Substitutions in a nanobody directed at ribosome-binding factor A

The target is ribosome-binding factor A from a Clostridiales bacterium, a protein that assists maturation of the small ribosomal subunit. The site spans a helix, neighbouring strands and loops, and a further helical stretch toward the C-terminus. All structures and binding outcomes described here are computed, and none is measured.

Target sequence: MSERILRVNSEIQKAISYIIANEIKNPLIKGLITVTKVDTTADLDQCKVYLSIFEEDTKDEVFNQIKHSAGFIRRELARAVDLRKVPFLTFYLDESFAYGSKIDETINKINEDRNN

Starting nanobody (VHH): QVQLQESGGGLVQAGGSLRLSCAVSGISLDDTDFYWYRQAPGKQRELVAIIMLGDTTQYADSAKGRFTISRDNTKNTVYLQMDNLKPEDTAVYYCNARRDGVSYWGQGTQVTVSS

Co-folded model of the target and the binder:
């Protein structure tokens, strides 16, 4: 992955994180949401956006609402980043937090027992 | 190696304030998301606050308006300012760093809020 695309991904990730947290007015999009990764094509045509949604009860509804807001998010992205071309966005769930958190809790508990 | 070490916990009266610190080594604050979790006795660990790349923050409903997550890149430290503390905030507080799907945890710091 080129240095240019790495910088583009970083700027898009920061911008989309801010837009989701602060700019979306849809009241169904709430709770703890992070953008964990973005992956933009070299021609700046497409960008995959990976999300973690920590509220399990509403995760699928929140994810669907974010997908339906893709046009708004892209419009705000165009205002927030200085790119020659603003990519179309496709959203995915990043479920690594769910599995990783259970493993990490087990490791932390083992370490606590050993320290005691 | 990545290390996170929490400090700043203690005993405080309800309505008081505490500032937790998470000293970070072995990983860059600039490209890493940081989280504060807490775990009360007999309860599951719960996410309290997030600071993402670009310093966008988010808070659990129980923390909004009272807690502030921040970081100081020159000190390699992440903070949780906790104001207007309540007995319900009594818990062990954990700093967590996540990068590329890998989590790193501190050992935790005890916060006890007396009524």
């Amino acid at each position: 992955m080129s240095e240019r695309i790495l910088r583009v991904n970083s700027e898009i990730q920061k911008a989309i994180s801010y837009i989701i947290a602060n700019e979306i007015k849809n009241p169904l999009i709430k709770g703890l949401i992070t953008v964990t990764k973005v992956d933009t094509t070299a021609d700046l045509d497409q960008c995959k956006v990976y999300l973690s949604i920590f509220e399990e009860d509403t995760k699928d509804e929140v994810f669907n609402q974010i997908k339906h807001s893709a046009g708004f998010i892209r419009r705000e992205l165009a205002r927030a980043v200085d790119l020659r071309k603003v990519p179309f966005l496709t959203f995915y769930l990043d479920e690594s937090f769910a599995y990783g958190s259970k493993i990490d809790e087990t490791i932390n508990k083992i370490n606590e027992d050993r320290n005691n | 190696q990545v290390q996170l070490q929490e400090s700043g916990g203690g005993l405080v009266q309800a309505g008081g304030s505490l500032r937790l610190s998470c000293a970070v080594s072995g990983i860059s604050l600039d490209d890493t998301d940081f989280y504060w979790y807490r775990q009360a006795p007999g309860k599951q660990r719960e996410l309290v606050a997030i600071i993402m790349l670009g310093d966008t923050t988010q808070y659990a409903d129980s923390a909004k308006g009272r807690f502030t997550i921040s970081r100081d890149n020159t000190k390699n430290t992440v903070y949780l300012q906790m104001d207007n503390l309540k007995p319900e905030d009594t818990a062990v507080y954990y700093c967590n760093a996540r990068r590329d799907g890998v989590s790193y945890w501190g050992q935790g710091t005890q916060v006890t809020v007396s009524s």

Residues are numbered sequentially along each chain, without an antibody numbering scheme. Substitutions are always in the binder, and each candidate is made from the parent, the best design so far.

At the start, the binder's CDR2 lies along the helix and strand: L53 meets target Q13, T56 meets target S17 and Y18, and M52 reaches target S17 and T34. Binder L47, I50 and Q58 gather around target L32, with Q58 also hydrogen-bonding to the backbone of target I33. Binder Y35 rests against target F54 and F97, binder R98 also contacts target F97, and framework W105 hydrogen-bonds to target D104.

1. Y35->F/R98->N is predicted to impair binding severely. In the parent, Y35 of CDR1 and R98 of CDR3 both lie against target F97. The candidate loses a hydroxyl at one position and a long, charged side chain at the other. It cannot be placed reliably on the target, so its contacts are unknown and neither substitution can be singled out. The parent is kept.

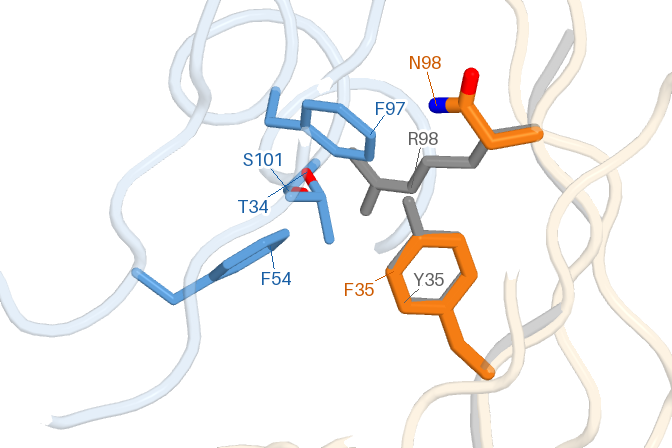
Y35->F/R98->N overlaid on the parent's pose near target T34, F54 and F97, with old side chains in gray, new ones in orange and target residues in blue. Each close-up shows one of several predicted models, with close polar atoms joined by dashes; a bond that most other predictions lack is treated as absent in the text.

2. Following M52->W/R98->L, the target is predicted to be bound far worse than by the parent. Again no dependable pose emerges. A rigid indole may not fit where flexible M52 lies between target S17 and T34, and leucine may not reproduce the contact of R98 with target F97. The parent stands.

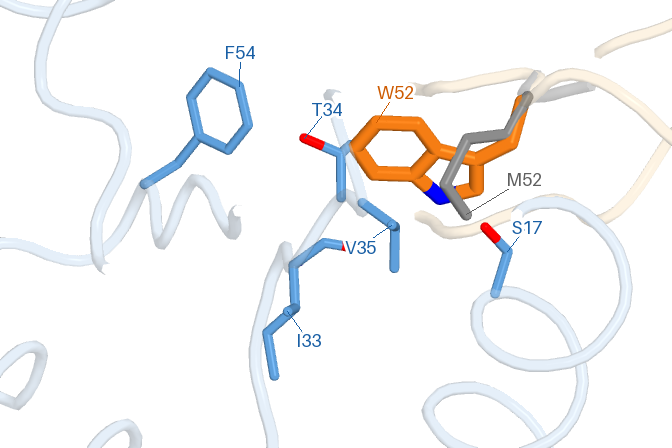
M52->W overlaid on the parent's pose, with target S17, T34 and V35.

3. Benchmarked against the parent, the M52->Q/T56->V candidate ranks higher for predicted binding. Q52 keeps methionine's contact with target T34, and its amide adds a hydrogen bond to the backbone of target V35. V56, similar in shape to threonine but nonpolar, still lies against target S17 and Y18. Either the new bond or the more hydrophobic helix contact could account for the gain. Both substitutions are carried forward.

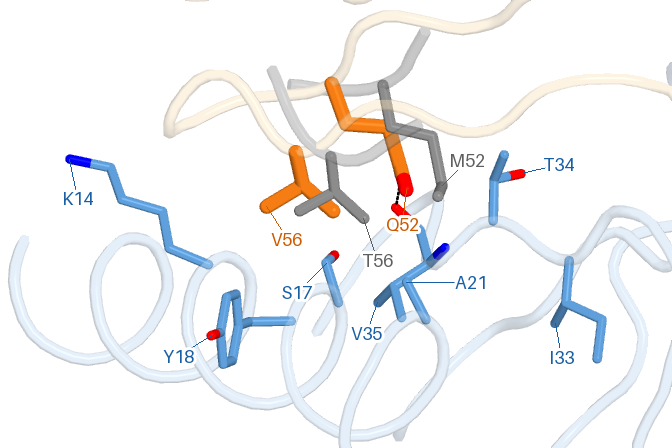
M52->Q/T56->V with target S17, Y18, T34 and V35.

4. D33->Q is predicted to improve binding greatly. In CDR1, the short aspartate only grazes target V35, whereas glutamine hydrogen-bonds to that residue's backbone. Glutamine reaches further, carries no charge and can donate as well as accept hydrogen bonds, which plausibly suits the exposed backbone of a strand. This substitution acts alone, so the gain is its own, and the candidate becomes the parent.

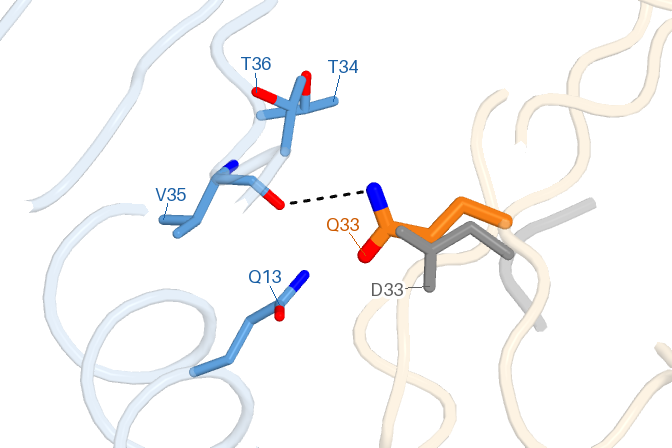
D33->Q with target Q13, T34, V35 and T36.

5. Following L53->Q/R98->G, the target is expected to be bound much more weakly than by the parent. Leucine sits against target Q13, but Q53 only brushes target Q13 and K14. R98, which in this parent both contacts target F97 and hydrogen-bonds to target S96, gives way to a glycine with no lasting contact. Two parts of the interface thin out together, and either may be responsible. Neither substitution is kept.

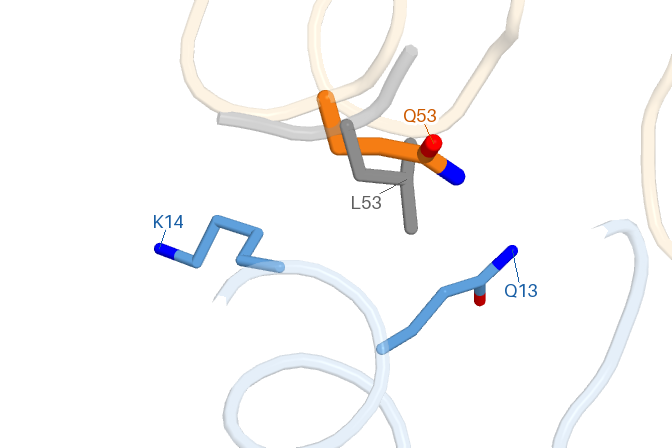
L53->Q beside target Q13 and K14.

6. Set against the parent, the Y35->V/Q52->F candidate ranks far lower for predicted binding. Its position on the target is uncertain. Valine is probably too short to span target F54 and F97 as tyrosine does, and phenylalanine cannot make the hydrogen bonds that Q52 now forms with target S17 and the V35 backbone. The parent is unchanged.

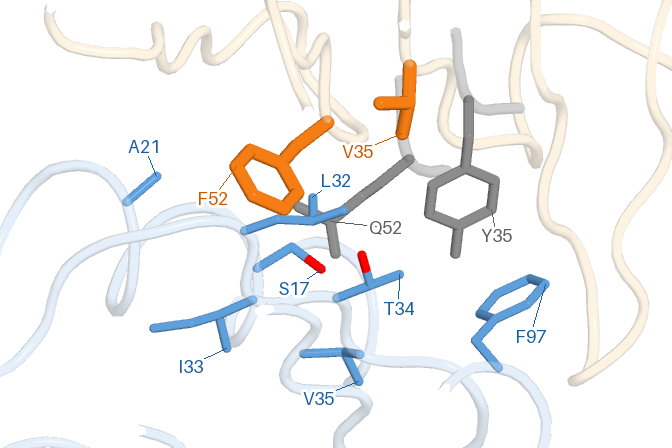
Y35->V/Q52->F with target S17, T34, V35 and F97.

7. L53->E is expected to weaken binding sharply. The glutamate gains a hydrogen bond to target Q13 in place of leucine's packing against it. A likely explanation is that the bond does not repay the cost of drawing a charged group out of water and giving up a nonpolar contact. An added hydrogen bond is therefore no guarantee of improvement, and L53 stays.

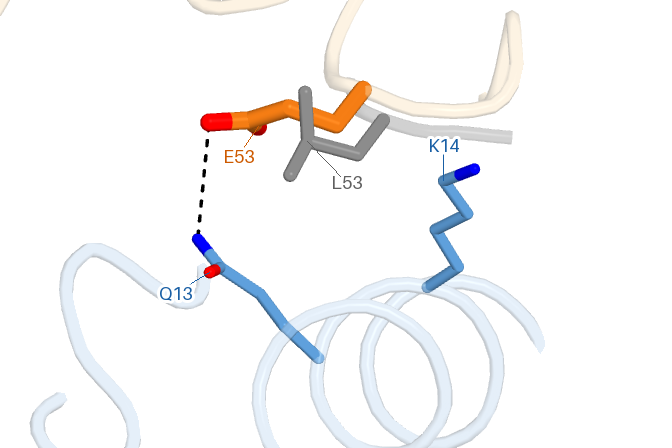
L53->E beside target Q13 and K14.

8. Following Y35->V/S103->A, the target is predicted to be bound far less well than by the parent. Binder V35 loses tyrosine's contacts with target F54 and F97, while A103 in CDR3 gains only a glancing touch on target F97. The pose moves: binder Q33 leaves the target V35 backbone for T34, and binder R98 loses its bond to target S96. The shortened side chain at 35 is the likelier cause, although it is not isolated. The parent is retained.

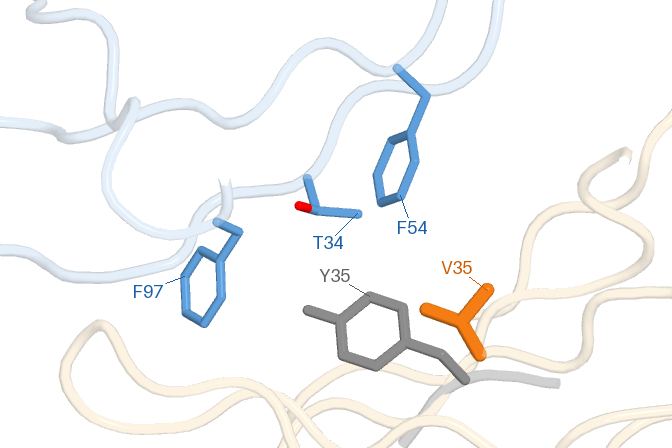
Y35->V with target T34, F54 and F97.

9. Compared with the parent, the Y35->R/G54->Y candidate ranks much lower for predicted binding. It puts a charge where tyrosine meets target F54 and F97, and a large ring where the CDR2 glycine skims target K14. With no trustworthy pose, this candidate alone cannot show which change matters. Both are discarded.

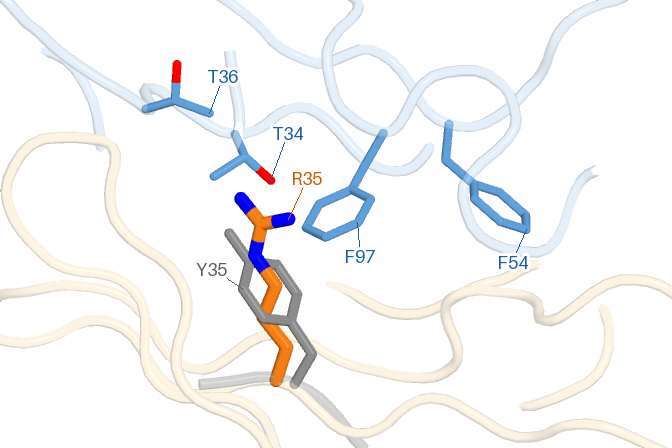
Y35->R with target T34, T36, F54 and F97.

10. V56->I is predicted to impair binding greatly. Isoleucine contacts target S17 and Y18 just as valine does, and the one loss is distant, the bond from binder R98 to target S96. The extra carbon may nudge the binder away from the helix, but the contacts do not explain so large a drop. V56 remains.

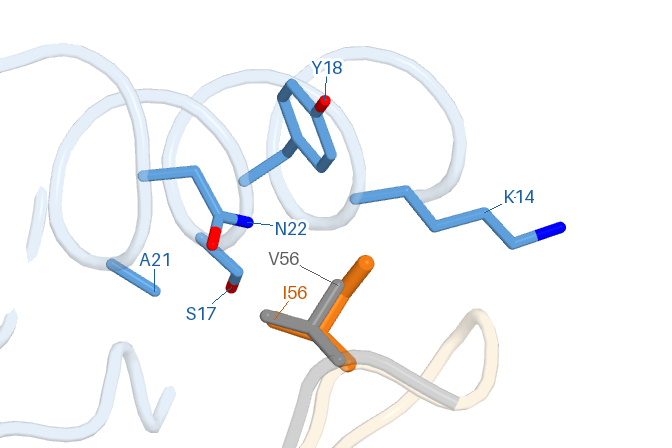
V56->I beside target S17, Y18 and A21.

11. Following R98->Y/G101->F, the target is predicted to be bound better than by the parent. Y98 gives up arginine's bond to target S96 but keeps the contact with F97, extends to T36 and D94, and hydrogen-bonds to D94. F101 lies against target K37, Y50 and D94, where glycine makes no stable contact. Elsewhere, binder Q33 gains a hydrogen bond to target Q13, and binder Y35 gains one to target T34. The two rings appear to give CDR3 a broader footing, though their shares cannot be separated. This candidate is the new parent.

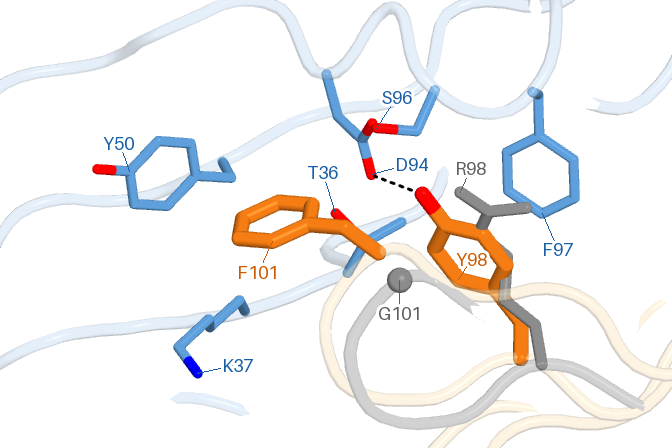
R98->Y/G101->F with target T36, K37, Y50, D94 and F97.

12. Benchmarked against this parent, the Y35->R candidate ranks about equally for predicted binding. Arginine loses tyrosine's contact and hydrogen bond with target T34 but still lies against target F54 and F97, as its long chain and flat, charged tip allow. Binder Q33 moves to target T34 from Q13 and the V35 backbone, and binder I50 trades target L32 for F54. Reach thus seems to matter more at 35 than a ring does, at least in this parent. With no gain, Y35 is kept.

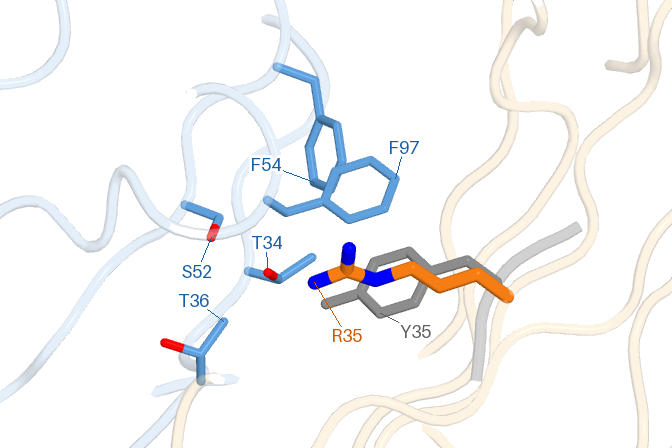
Y35->R with target T34, F54 and F97.

13. Q52->T/Y98->K is expected to impair binding. The shorter T52 touches target S17 but loses T34 and the hydrogen bonds of glutamine. K98 remains well engaged, contacting target T36 and F97, forming a salt bridge with D94 and hydrogen-bonding to S96. However, the parent's salt bridge from binder D100 to target K37 disappears, as do the bond from binder Y35 to target T34 and the contact of binder Q58 with target A21. The new charge pair apparently fails to offset these losses, and the parent stands.

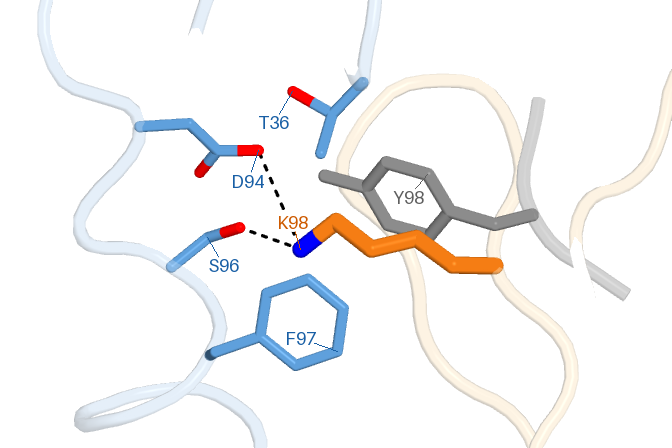
Y98->K with target T36, D94, S96 and F97.

14. Following Q52->L/L53->H, the target is expected to be bound far worse than by the parent. L52 keeps only the contact with target T34, having no polar group to offer target S17 or the V35 backbone. H53 lies against target K14 instead of Q13. The binder shifts, and its Q33 no longer bonds to target Q13. Both substitutions plausibly unsettle CDR2, and neither is carried forward.

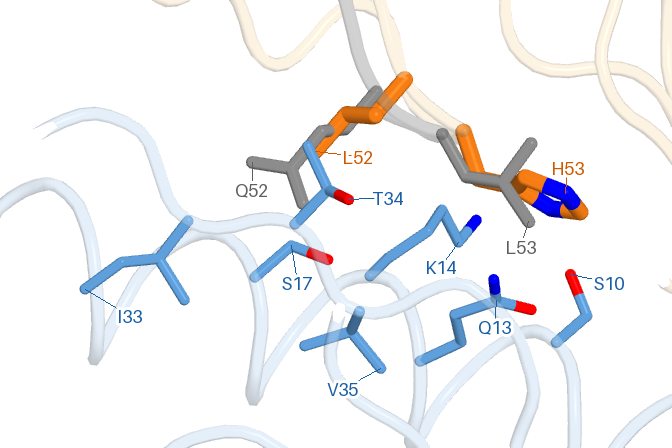
Q52->L/L53->H with target Q13, K14, S17, T34 and V35.

15. Relative to the parent, the G54->L/Y59->D candidate ranks far lower for predicted binding. Binder L54 and its neighbour L53 now press against target K14, while D59, like the tyrosine before it, scarcely reaches target L32. Binder Q33 loses its bond to target Q13, and binder Q58 loses contact with target A21. Bulk at 54 may displace the loop, though a charge near the nonpolar target L32 could also contribute. The parent is kept.

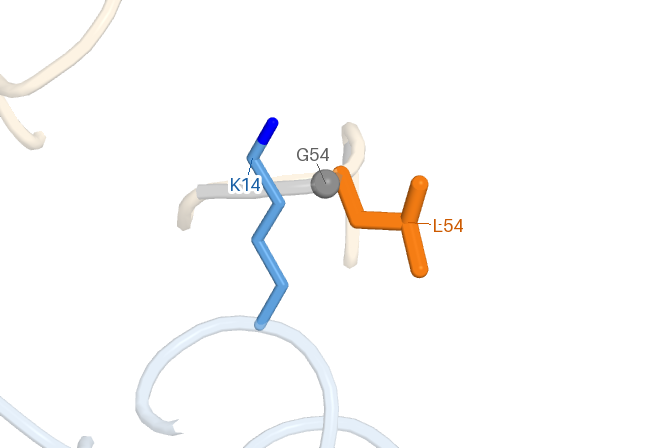
G54->L beside target K14.

16. G54->Y is predicted to reduce binding greatly. The ring adds contacts with target S10 and K14, while the bond from binder Q33 to target Q13 is lost. Candidate 12 loses that bond without penalty, so it is unlikely to be the whole explanation. The loop may need glycine's small size or backbone freedom, which would also fit candidates 9 and 15. G54 stays.

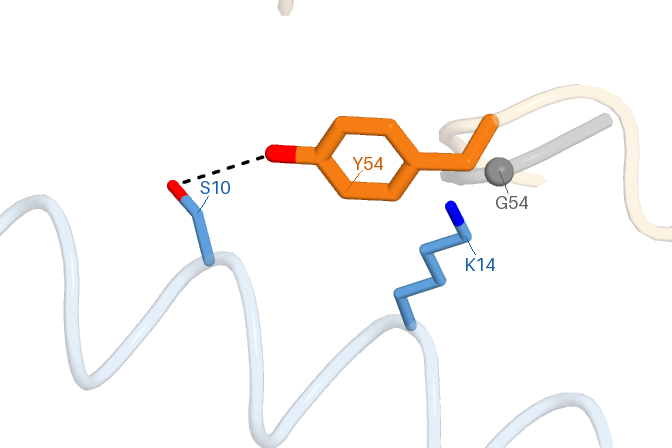
G54->Y beside target S10 and K14.

The best design overall is candidate 11, which differs from the start by D33->Q/M52->Q/T56->V/R98->Y/G101->F. It is predicted to bind far better than the starting nanobody, and its interface is modelled with confidence.

Final sequence: QVQLQESGGGLVQAGGSLRLSCAVSGISLDDTQFYWYRQAPGKQRELVAIIQLGDVTQYADSAKGRFTISRDNTKNTVYLQMDNLKPEDTAVYYCNAYRDFVSYWGQGTQVTVSS

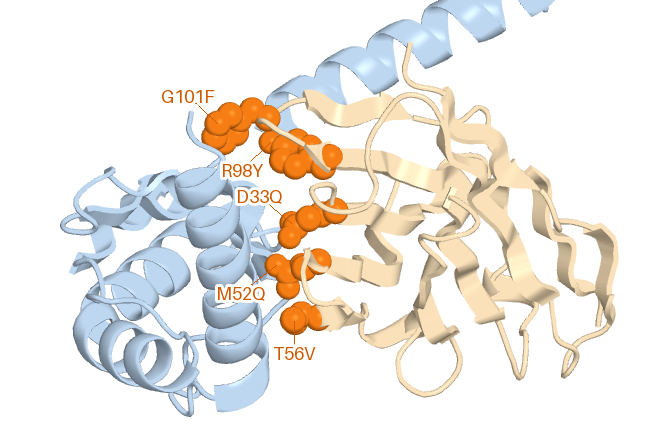
The whole final complex, with the target in pale blue, the binder in pale orange and the side chains that differ from the start as orange spheres.

For this target, the predictions favor neutral polar side chains long enough to reach the strand backbone. Glutamines at binder 33 and 52 both bond to target V35, with the clearest evidence for 33, and Q58 bonds to target I33. Along the helix, they favor closely fitted residues: leucine at 53, glycine at 54 and valine at 56. Binder 35 calls for a long side chain, tyrosine or arginine, that reaches target F54 and F97. In CDR3, the favored pair is Y98 and F101, which cover target T36, K37, Y50, D94 and F97, beside the salt bridge from binder D100 to target K37. Binder L47, I50 and W105 complete the interface, though they are never varied.

The predictions most directly disfavor glutamate at 53, tyrosine at 54 and isoleucine at 56. On weaker evidence, from paired substitutions, they also disfavor valine at 35, replacing Q52 with a shorter or nonpolar residue, and a short side chain at 98.